User: The target is a DUF4440 domain-containing protein from Algoriphagus.

Target sequence: MITESELIRLSQEKFEKWEKSDLDSISNLFDDQGVLICSNGKPETKSEILEIVKSGSMALKNLHLQWAFARVYGNTGVVHGEGEITYAIKGEEHSGGLHFLDVWVEREGGWKLVSSHFNEPH

Starting minibinder: MRERFETVEEIEALFQEILDRFDRDYRAYLEAIGDGPDAEEERRRAEEIHRRRVESAREAFRIVEREMGR

The predicted pose of the binder on its target:
Amino acid sequence: MITESELIRLSQEKFEKWEKSDLDSISNLFDDQGVLICSNGKPETKSEILEIVKSGSMALKNLHLQWAFARVYGNTGVVHGEGEITYAIKGEEHSGGLHFLDVWVEREGGWKLVSSHFNEPH
Amino acid sequence: MRERFETVEEIEALFQEILDRFDRDYRAYLEAIGDGPDAEEERRRAEEIHRRRVESAREAFRIVEREMGR
């Protein structure tokens, strides 16, 4: 059974692999039906997420967690956290707060991200 | 049997904890907004951010419930 610390590590790995534009790792982390939901509320499908990472239209880097915790409910887990992140839009860097909420589910191929939610803290 | 009931309670408690954090952050931010020329717009933006955070948590909770109930 996955531990809470290991599940938090998976959510951190998502940000790290995004930073490196590691498309294969991002594709492996997301469930085929997985979605990303950012501040605009529009769900991005897995193929749209991969295009965002590939094109660099949104680059994420230097996540510095202030706190995070996880809960595991059998084959389902939740990671909830907040920190500072640097992102780049068309090469122009911005820094700001980030709250994220990730839902992970255990599949035959390991734990997969079925939804990831990025929101601004206040 | 008993674990299943307790797990549902734990999931509900997590969701409530998340909403309580969002509410506290939102209220603190609103209190920090003064009466300057941009105060009304800042309040509208804060409300929008708060609504999206709550919507995100609700959707995440539905996904958790679906996966737990299969």
């Amino acid at each position: 059974m996955i531990t809470e610390s290991e599940l938090i590590r998976l959510s951190q790995e998502k940000f790290e692999k995004w930073e490196k534009s590691d498309l294969d790792s991002i594709s492996n982390l997301f469930d085929d039906q997985g979605v990303l939901i950012c501040s605009n509320g529009k769900p991005e499908t897995k193929s749209e997420i991969l295009e965002i990472v590939k094109s660099g239209s949104m680059a994420l880097k230097n996540l510095h967690l202030q706190w995070a915790f996880a809960r595991v409910y059998g084959n389902t887990g939740v990671v909830h956290g907040e920190g500072e992140i640097t992102y780049a839009i068309k090469g122009e860097e911005h820094s700001g707060g980030l709250h994220f909420l990730d839902v992970w589910v255990e599949r035959e191929g390991g734990w997969k991200l079925v939804s990831s939610h990025f929101n601004e803290p206040h | 049997m008993r674990e299943r009931f307790e797990t549902v309670e734990e999931i509900e408690a997590l969701f409530q904890e998340i909403l309580d954090r969002f509410d506290r952050d939102y209220r603190a931010y609103l209190e920090a907004i003064g009466d300057g020329p941009d105060a009304e717009e800042e309040r509208r933006r804060a409300e929008e951010i708060h609504r999206r955070r709550v919507e995100s948590a609700r959707e995440a909770f539905r996904i958790v419930e679906r996966e737990m109930g299969r």

Advisor: All structures and binding effects here are computed, not measured.

User: Do the binder edits p.Ile49Phe, p.Arg53Tyr and p.Glu55Arg together weaken binding?

Advisor: Yes, a large loss is predicted. In the parent sequence, binder Ile49 rests against target Glu120 and His122, Arg53 against target Asn119, and Glu55 has no lasting contact. The variant cannot be placed reliably on the target, and no single edit can be blamed. It is dropped.

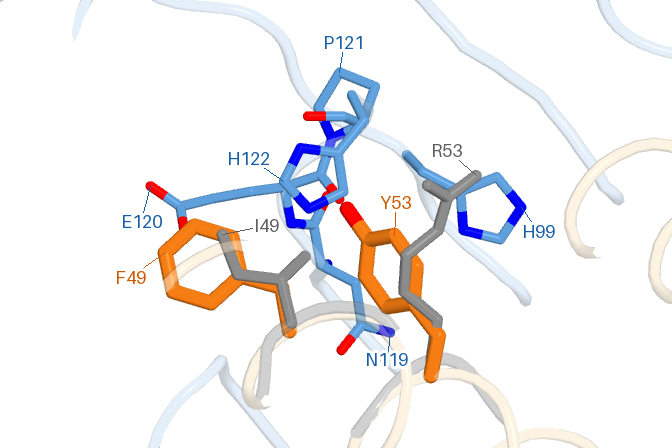
Edits p.Arg53Tyr and p.Ile49Phe, overlaid on the parent's pose near target Asn119, Glu120 and His122, with old side chains gray, new ones orange and target residues blue. Here and below, any dashes link polar atoms that lie close in one sampled model; a bond that most other predictions lack is treated as absent in the text.

User: Is p.Glu17Asp expected to enhance or reduce affinity?

Advisor: It is expected to enhance it. On the first helix, binder Glu17 only grazes target Phe69 and Arg71, and the shorter Asp makes no consistent contact, so the contacts don't explain the gain. This becomes the parent sequence.

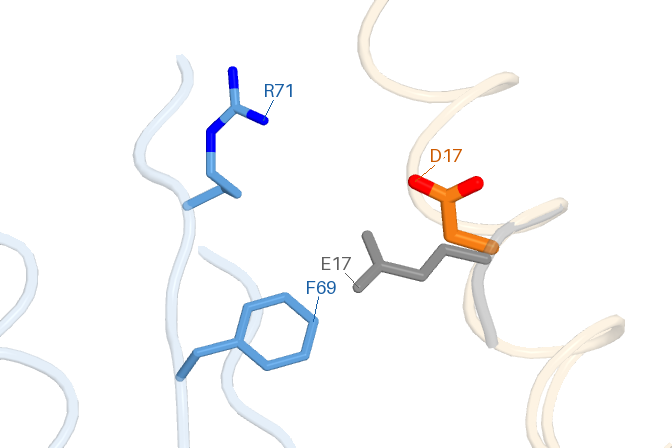
Edit p.Glu17Asp beside target Phe69 and Arg71.

User: Does p.Glu67Gln make the association less stable?

Advisor: Yes, much less stable in the prediction. On the second helix, binder Glu67 lies against target Val105 and forms a salt bridge with Arg107. Gln is similar in size but neutral, and meets target Thr76 in a changed pose. The charge probably anchors this end, so Glu stays.

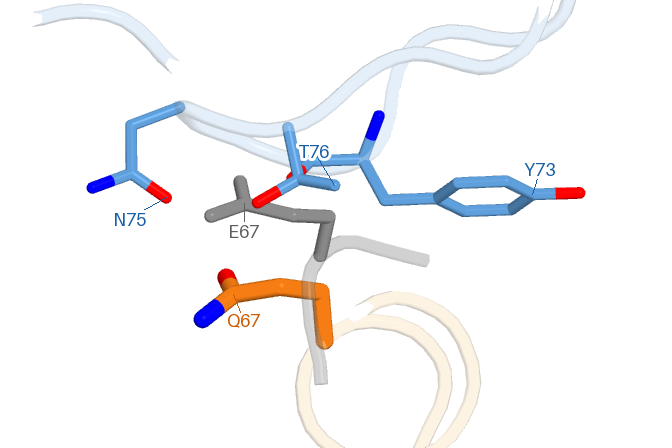
Edit p.Glu67Gln near target Tyr73 and Thr76, with the parent overlaid on the new pose.

User: Does p.Arg45Asn weaken or strengthen the binder's grip?

Advisor: It is predicted to weaken it. Binder Arg45 forms a salt bridge with target Glu120. The short, neutral Asn finds no steady partner and the pose changes, suggesting that this pair helps position the binder. Arg stays.

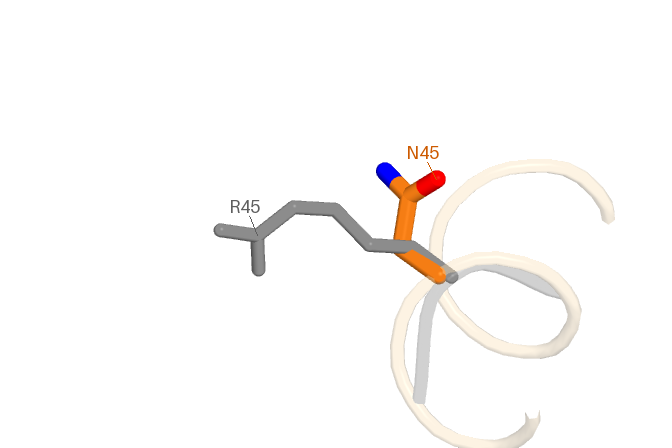
Edit p.Arg45Asn, with the parent overlaid on the new pose and no target residue near enough to draw.

User: I'm thinking about p.Arg21Asn. Worth it?

Advisor: Probably not; binding is predicted to fall sharply. Binder Arg21 lies against target Trp67, whereas Asn only brushes target Asn119 and His122 in another pose. It is probably too small to cover the tryptophan ring. Arg stays.

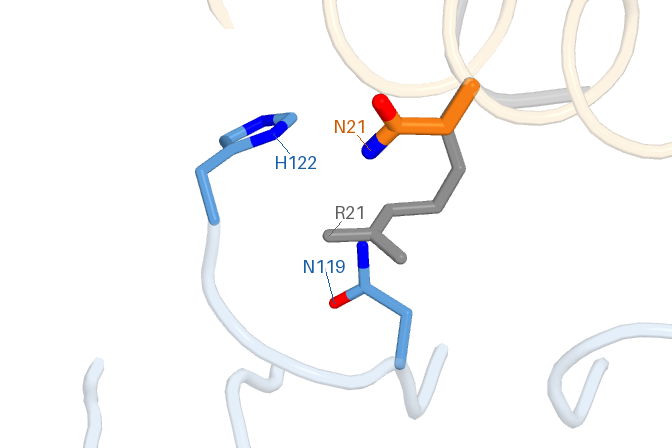
Edit p.Arg21Asn near target Asn119 and His122, with the parent overlaid on the new pose.

User: Is p.Val64Phe worth synthesizing for tighter binding?

Advisor: No, it is predicted to bind far worse. Val and Phe both touch target Thr76 and Val103. However, binder Leu14 loses target Phe69, and binder Ser56 trades its hydrogen bond to target His117 for simple packing. The bulky ring may disturb how both helices sit. Val stays.

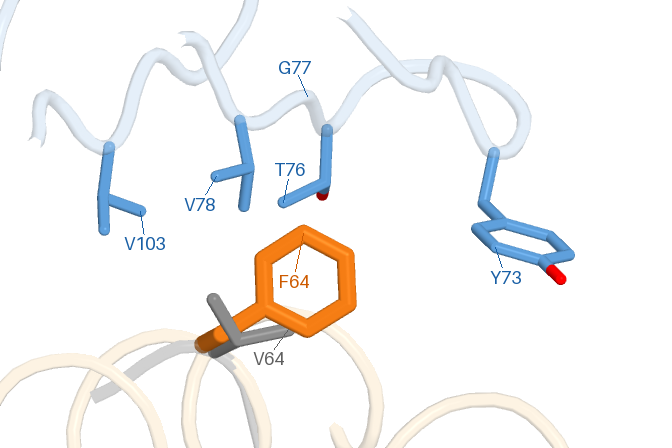
Edit p.Val64Phe beside target Thr76, Val78 and Val103.

User: Do p.Glu3Gly, p.Phe15Leu and p.Val64Pro together weaken binding?

Advisor: Yes, severely, by prediction. In the parent sequence, binder Glu3 has no regular contact, Phe15 meets target Val78, and Val64 meets target Thr76 and Val103. No dependable pose emerges for the variant. Proline and glycine tend to destabilize helices, though the edits' effects cannot be separated. None is kept.

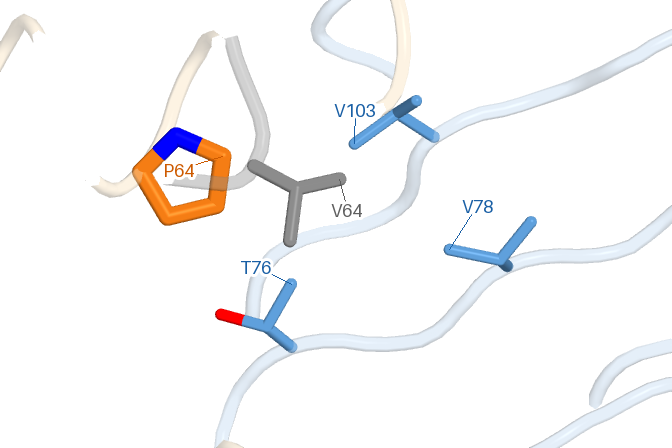
Edit p.Val64Pro, overlaid on the parent's pose near target Thr76, Val78 and Val103.

User: Is p.Arg45Pro with p.Arg53Asp expected to enhance or reduce affinity?

Advisor: It is expected to reduce it. Binder Pro45 gives up the salt bridge to target Glu120. Binder Asp53 hydrogen-bonds to target His117 and Asn119, where Arg only leaned on Asn119, but binder Ile49 loses target Glu120, and binder Glu59 and Ala60 lose His117. The missing bridge may contribute, as with Asn45. Both edits are dropped.

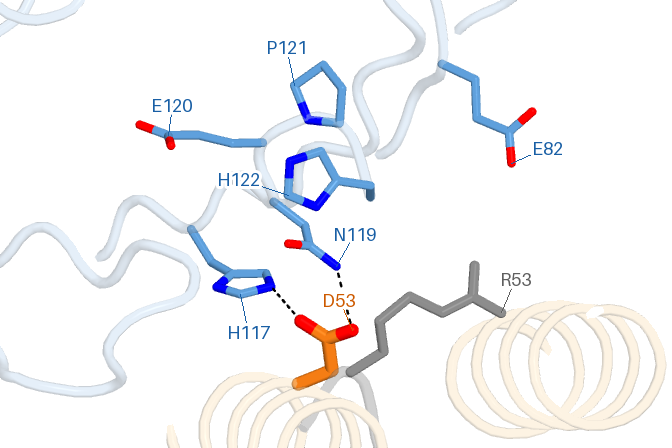
Edit p.Arg53Asp near target His117, Asn119 and Glu120.

User: Does p.Glu6Arg make the association less stable?

Advisor: Yes, it is modelled as far less stable. Binder Glu6 has no persistent contact. Arg touches target Phe69 and makes a backbone hydrogen bond with Arg71, but in a different pose, so these contacts don't simply add to the old interface. Glu stays.

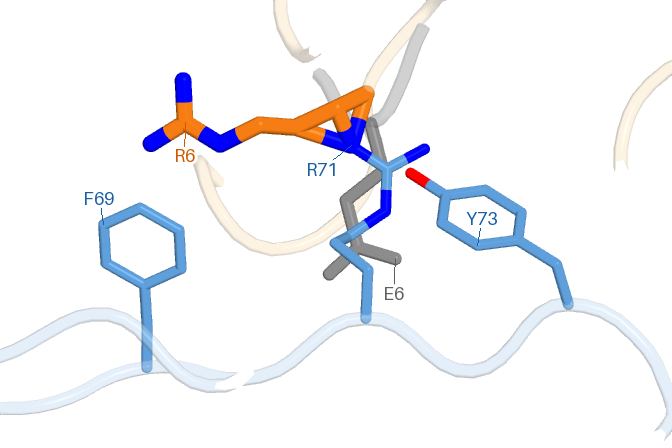
Edit p.Glu6Arg near target Phe69, Arg71 and Tyr73, with the parent overlaid on the new pose.

User: Do p.Glu10Asp, p.Ile49Met and p.Ser56Asn weaken or strengthen the grip?

Advisor: Together they are predicted to weaken it. Binder position 10 goes from resting on target Tyr73 to hydrogen-bonding with it and forming a salt bridge with Arg71. Binder Met49 leaves target Glu120 and His122, just skimming Ser39. Binder Asn56 exchanges the hydrogen bond to target His117 for one to the Gly41 backbone, and touches Ile37. Binder Phe15, Arg52 and Glu59 also lose contacts, so the losses may outweigh the new bonds. The set is dropped.

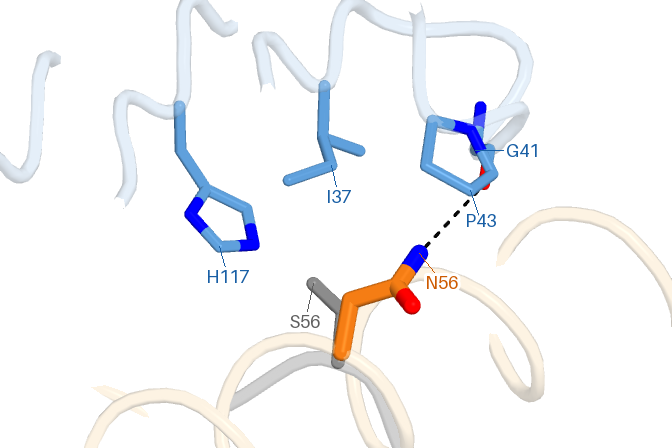
Edit p.Ser56Asn near target Ile37, Gly41 and His117, with the parent overlaid on the new pose.

User: What about p.Arg52Lys? Worth it?

Advisor: Not for binding; little change is expected. Binder Lys52 keeps Arg's packing and hydrogen bond at the backbone of target Ser39, losing only the contact with Asn40. Either long, positive donor seems to suit this loop. Arg stays.

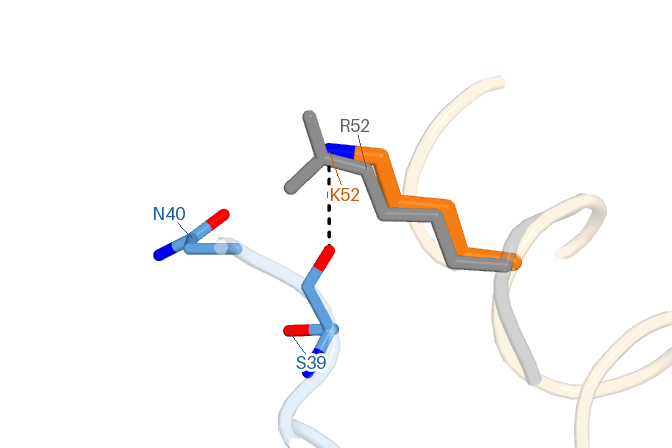
Edit p.Arg52Lys beside target Ser39 and Asn40.

User: Is p.Glu3Lys worth making for tighter binding?

Advisor: No, weaker binding is predicted. Binder Glu3 has no steady partner, and Lys only grazes target Phe69 and His80 in an altered pose. The contacts offer no clear reason, though the charge reversal echoes that at position 6. Glu stays.

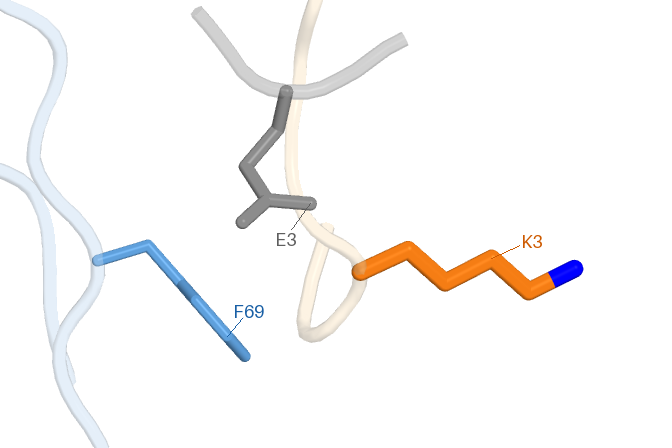
Edit p.Glu3Lys near target Phe69, with the parent overlaid on the new pose.

User: Does p.Phe22Ser weaken binding?

Advisor: Yes, it is predicted to. Binder Phe22 sits against target His99, while the small, polar Ser merely brushes His122. Binder Arg53 takes up contact with His99, but apparently cannot replace the ring. Phe stays.

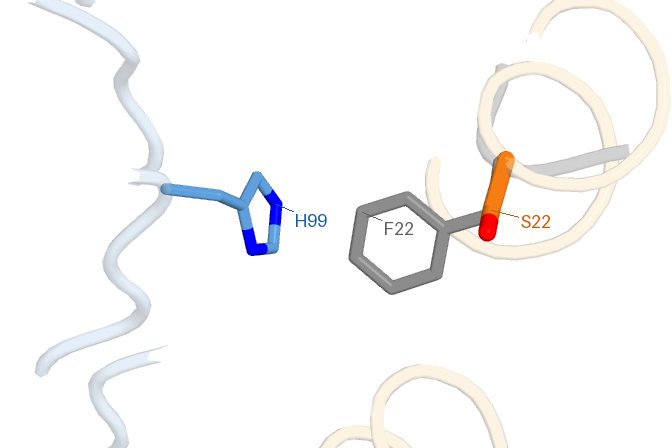
Edit p.Phe22Ser beside target His99.

User: Is p.Leu14Phe with p.Tyr29Arg expected to enhance or reduce affinity?

Advisor: It is expected to enhance it. Binder Phe14 keeps Leu's contacts with target Phe69, Arg71 and Val78, leaves Tyr73, and adds Ala70 and His80. Binder Arg29 lacks Tyr's steady contact with target His122. Binder Glu10 gains a backbone hydrogen bond with target Tyr73, while binder Ser56 loses its bond to target His117. The ring may cover these strands better, but neither edit is tested alone. Both enter the parent sequence.

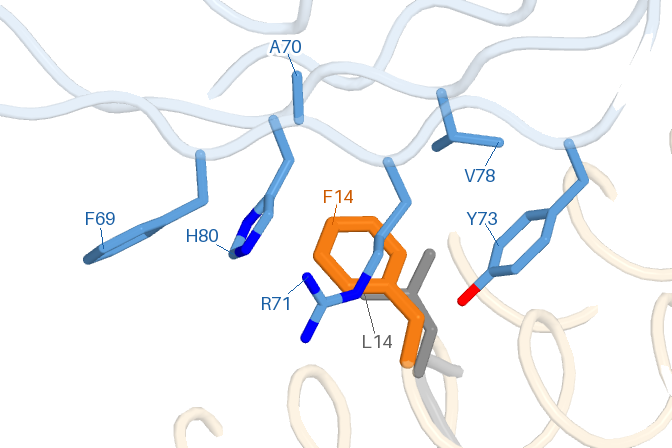
Edit p.Leu14Phe among target Phe69, Ala70, Arg71, Tyr73, Val78 and His80.

User: Does p.Ile11Val make the association less stable?

Advisor: No, predicted stability is about the same. Both branched hydrophobic side chains rest on target Tyr73, so the extra carbon seems dispensable. Ile stays.

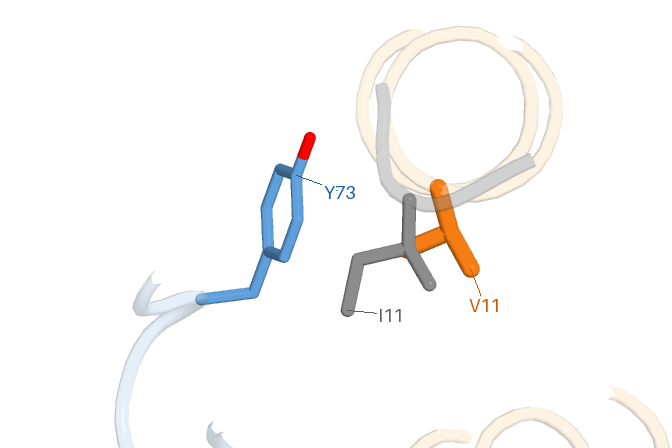
Edit p.Ile11Val beside target Tyr73.

User: Do p.Arg21Tyr, p.Ala60Thr and p.Ile63Val weaken or strengthen the grip?

Advisor: Together they are predicted to strengthen it. Binder Tyr21 keeps the contact with target Trp67 and adds packing and a hydrogen bond to Glu82. Binder Thr60 retains target Leu101 but leaves His117. Binder Val63 settles against target Val103 and Ser115, which Ile only skimmed. Binder Arg52 and Arg53 gain hydrogen bonds to the backbones of target Asn40 and Glu120, respectively. The credit cannot be divided, and all three edits are kept.

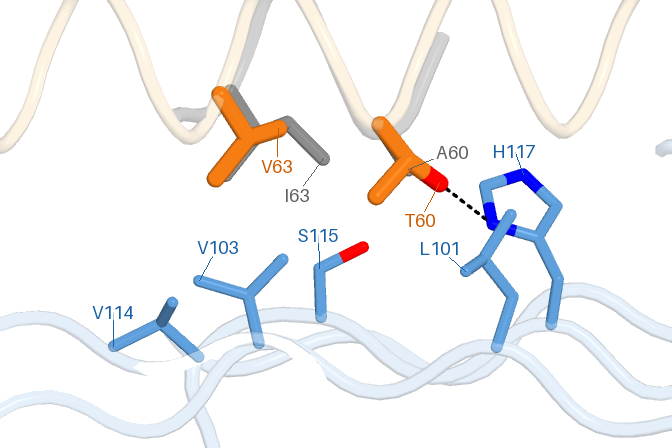
Edits p.Ala60Thr and p.Ile63Val near target Leu101, Val103, Ser115 and His117.

User: Which design is best overall?

Advisor: That last variant, which is predicted to bind far better than the start. It carries p.Leu14Phe, p.Glu17Asp, p.Arg21Tyr, p.Tyr29Arg, p.Ala60Thr and p.Ile63Val.

Final sequence: MRERFETVEEIEAFFQDILDYFDRDYRARLEAIGDGPDAEEERRRAEEIHRRRVESARETFRVVEREMGR

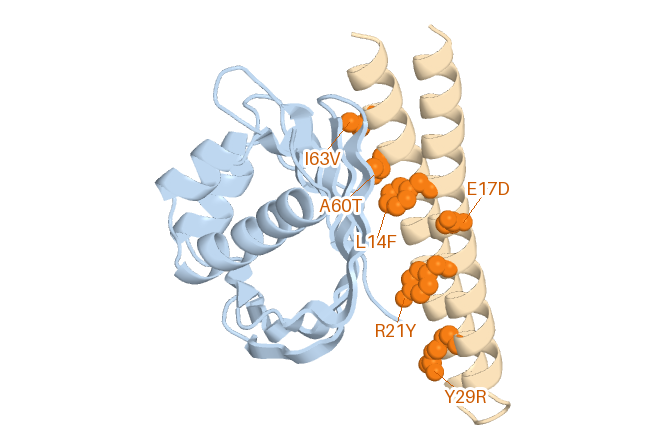
The final complex, with the target pale blue, the binder pale orange and side chains that differ from the start as orange spheres.

User: What does this target want from a binder?

Advisor: The predictions favor two helices laid across its strands. On the first, they favor Ile or Val at binder position 11 against target Tyr73, a ring at 22 against target His99, and a large side chain at 21 over target Trp67. Tyr21 and Phe14, the latter spanning target Phe69 to His80, fit well, though each arrives with other edits.

On the second helix, they favor Arg45 and Glu67, charged to pair with target Glu120 and Arg107, and Arg or Lys at 52 for the target's Ser39 loop. Compact side chains at 60, 63 and 64 appear to suit the patch around target Leu101 and Val103.

They disfavor removing those charges, shrinking binder residues 21 or 22, adding bulk at 64, or making 3 or 6 positive. Variants containing a helical proline also fare worse, and new contacts alone do not guarantee a predicted gain.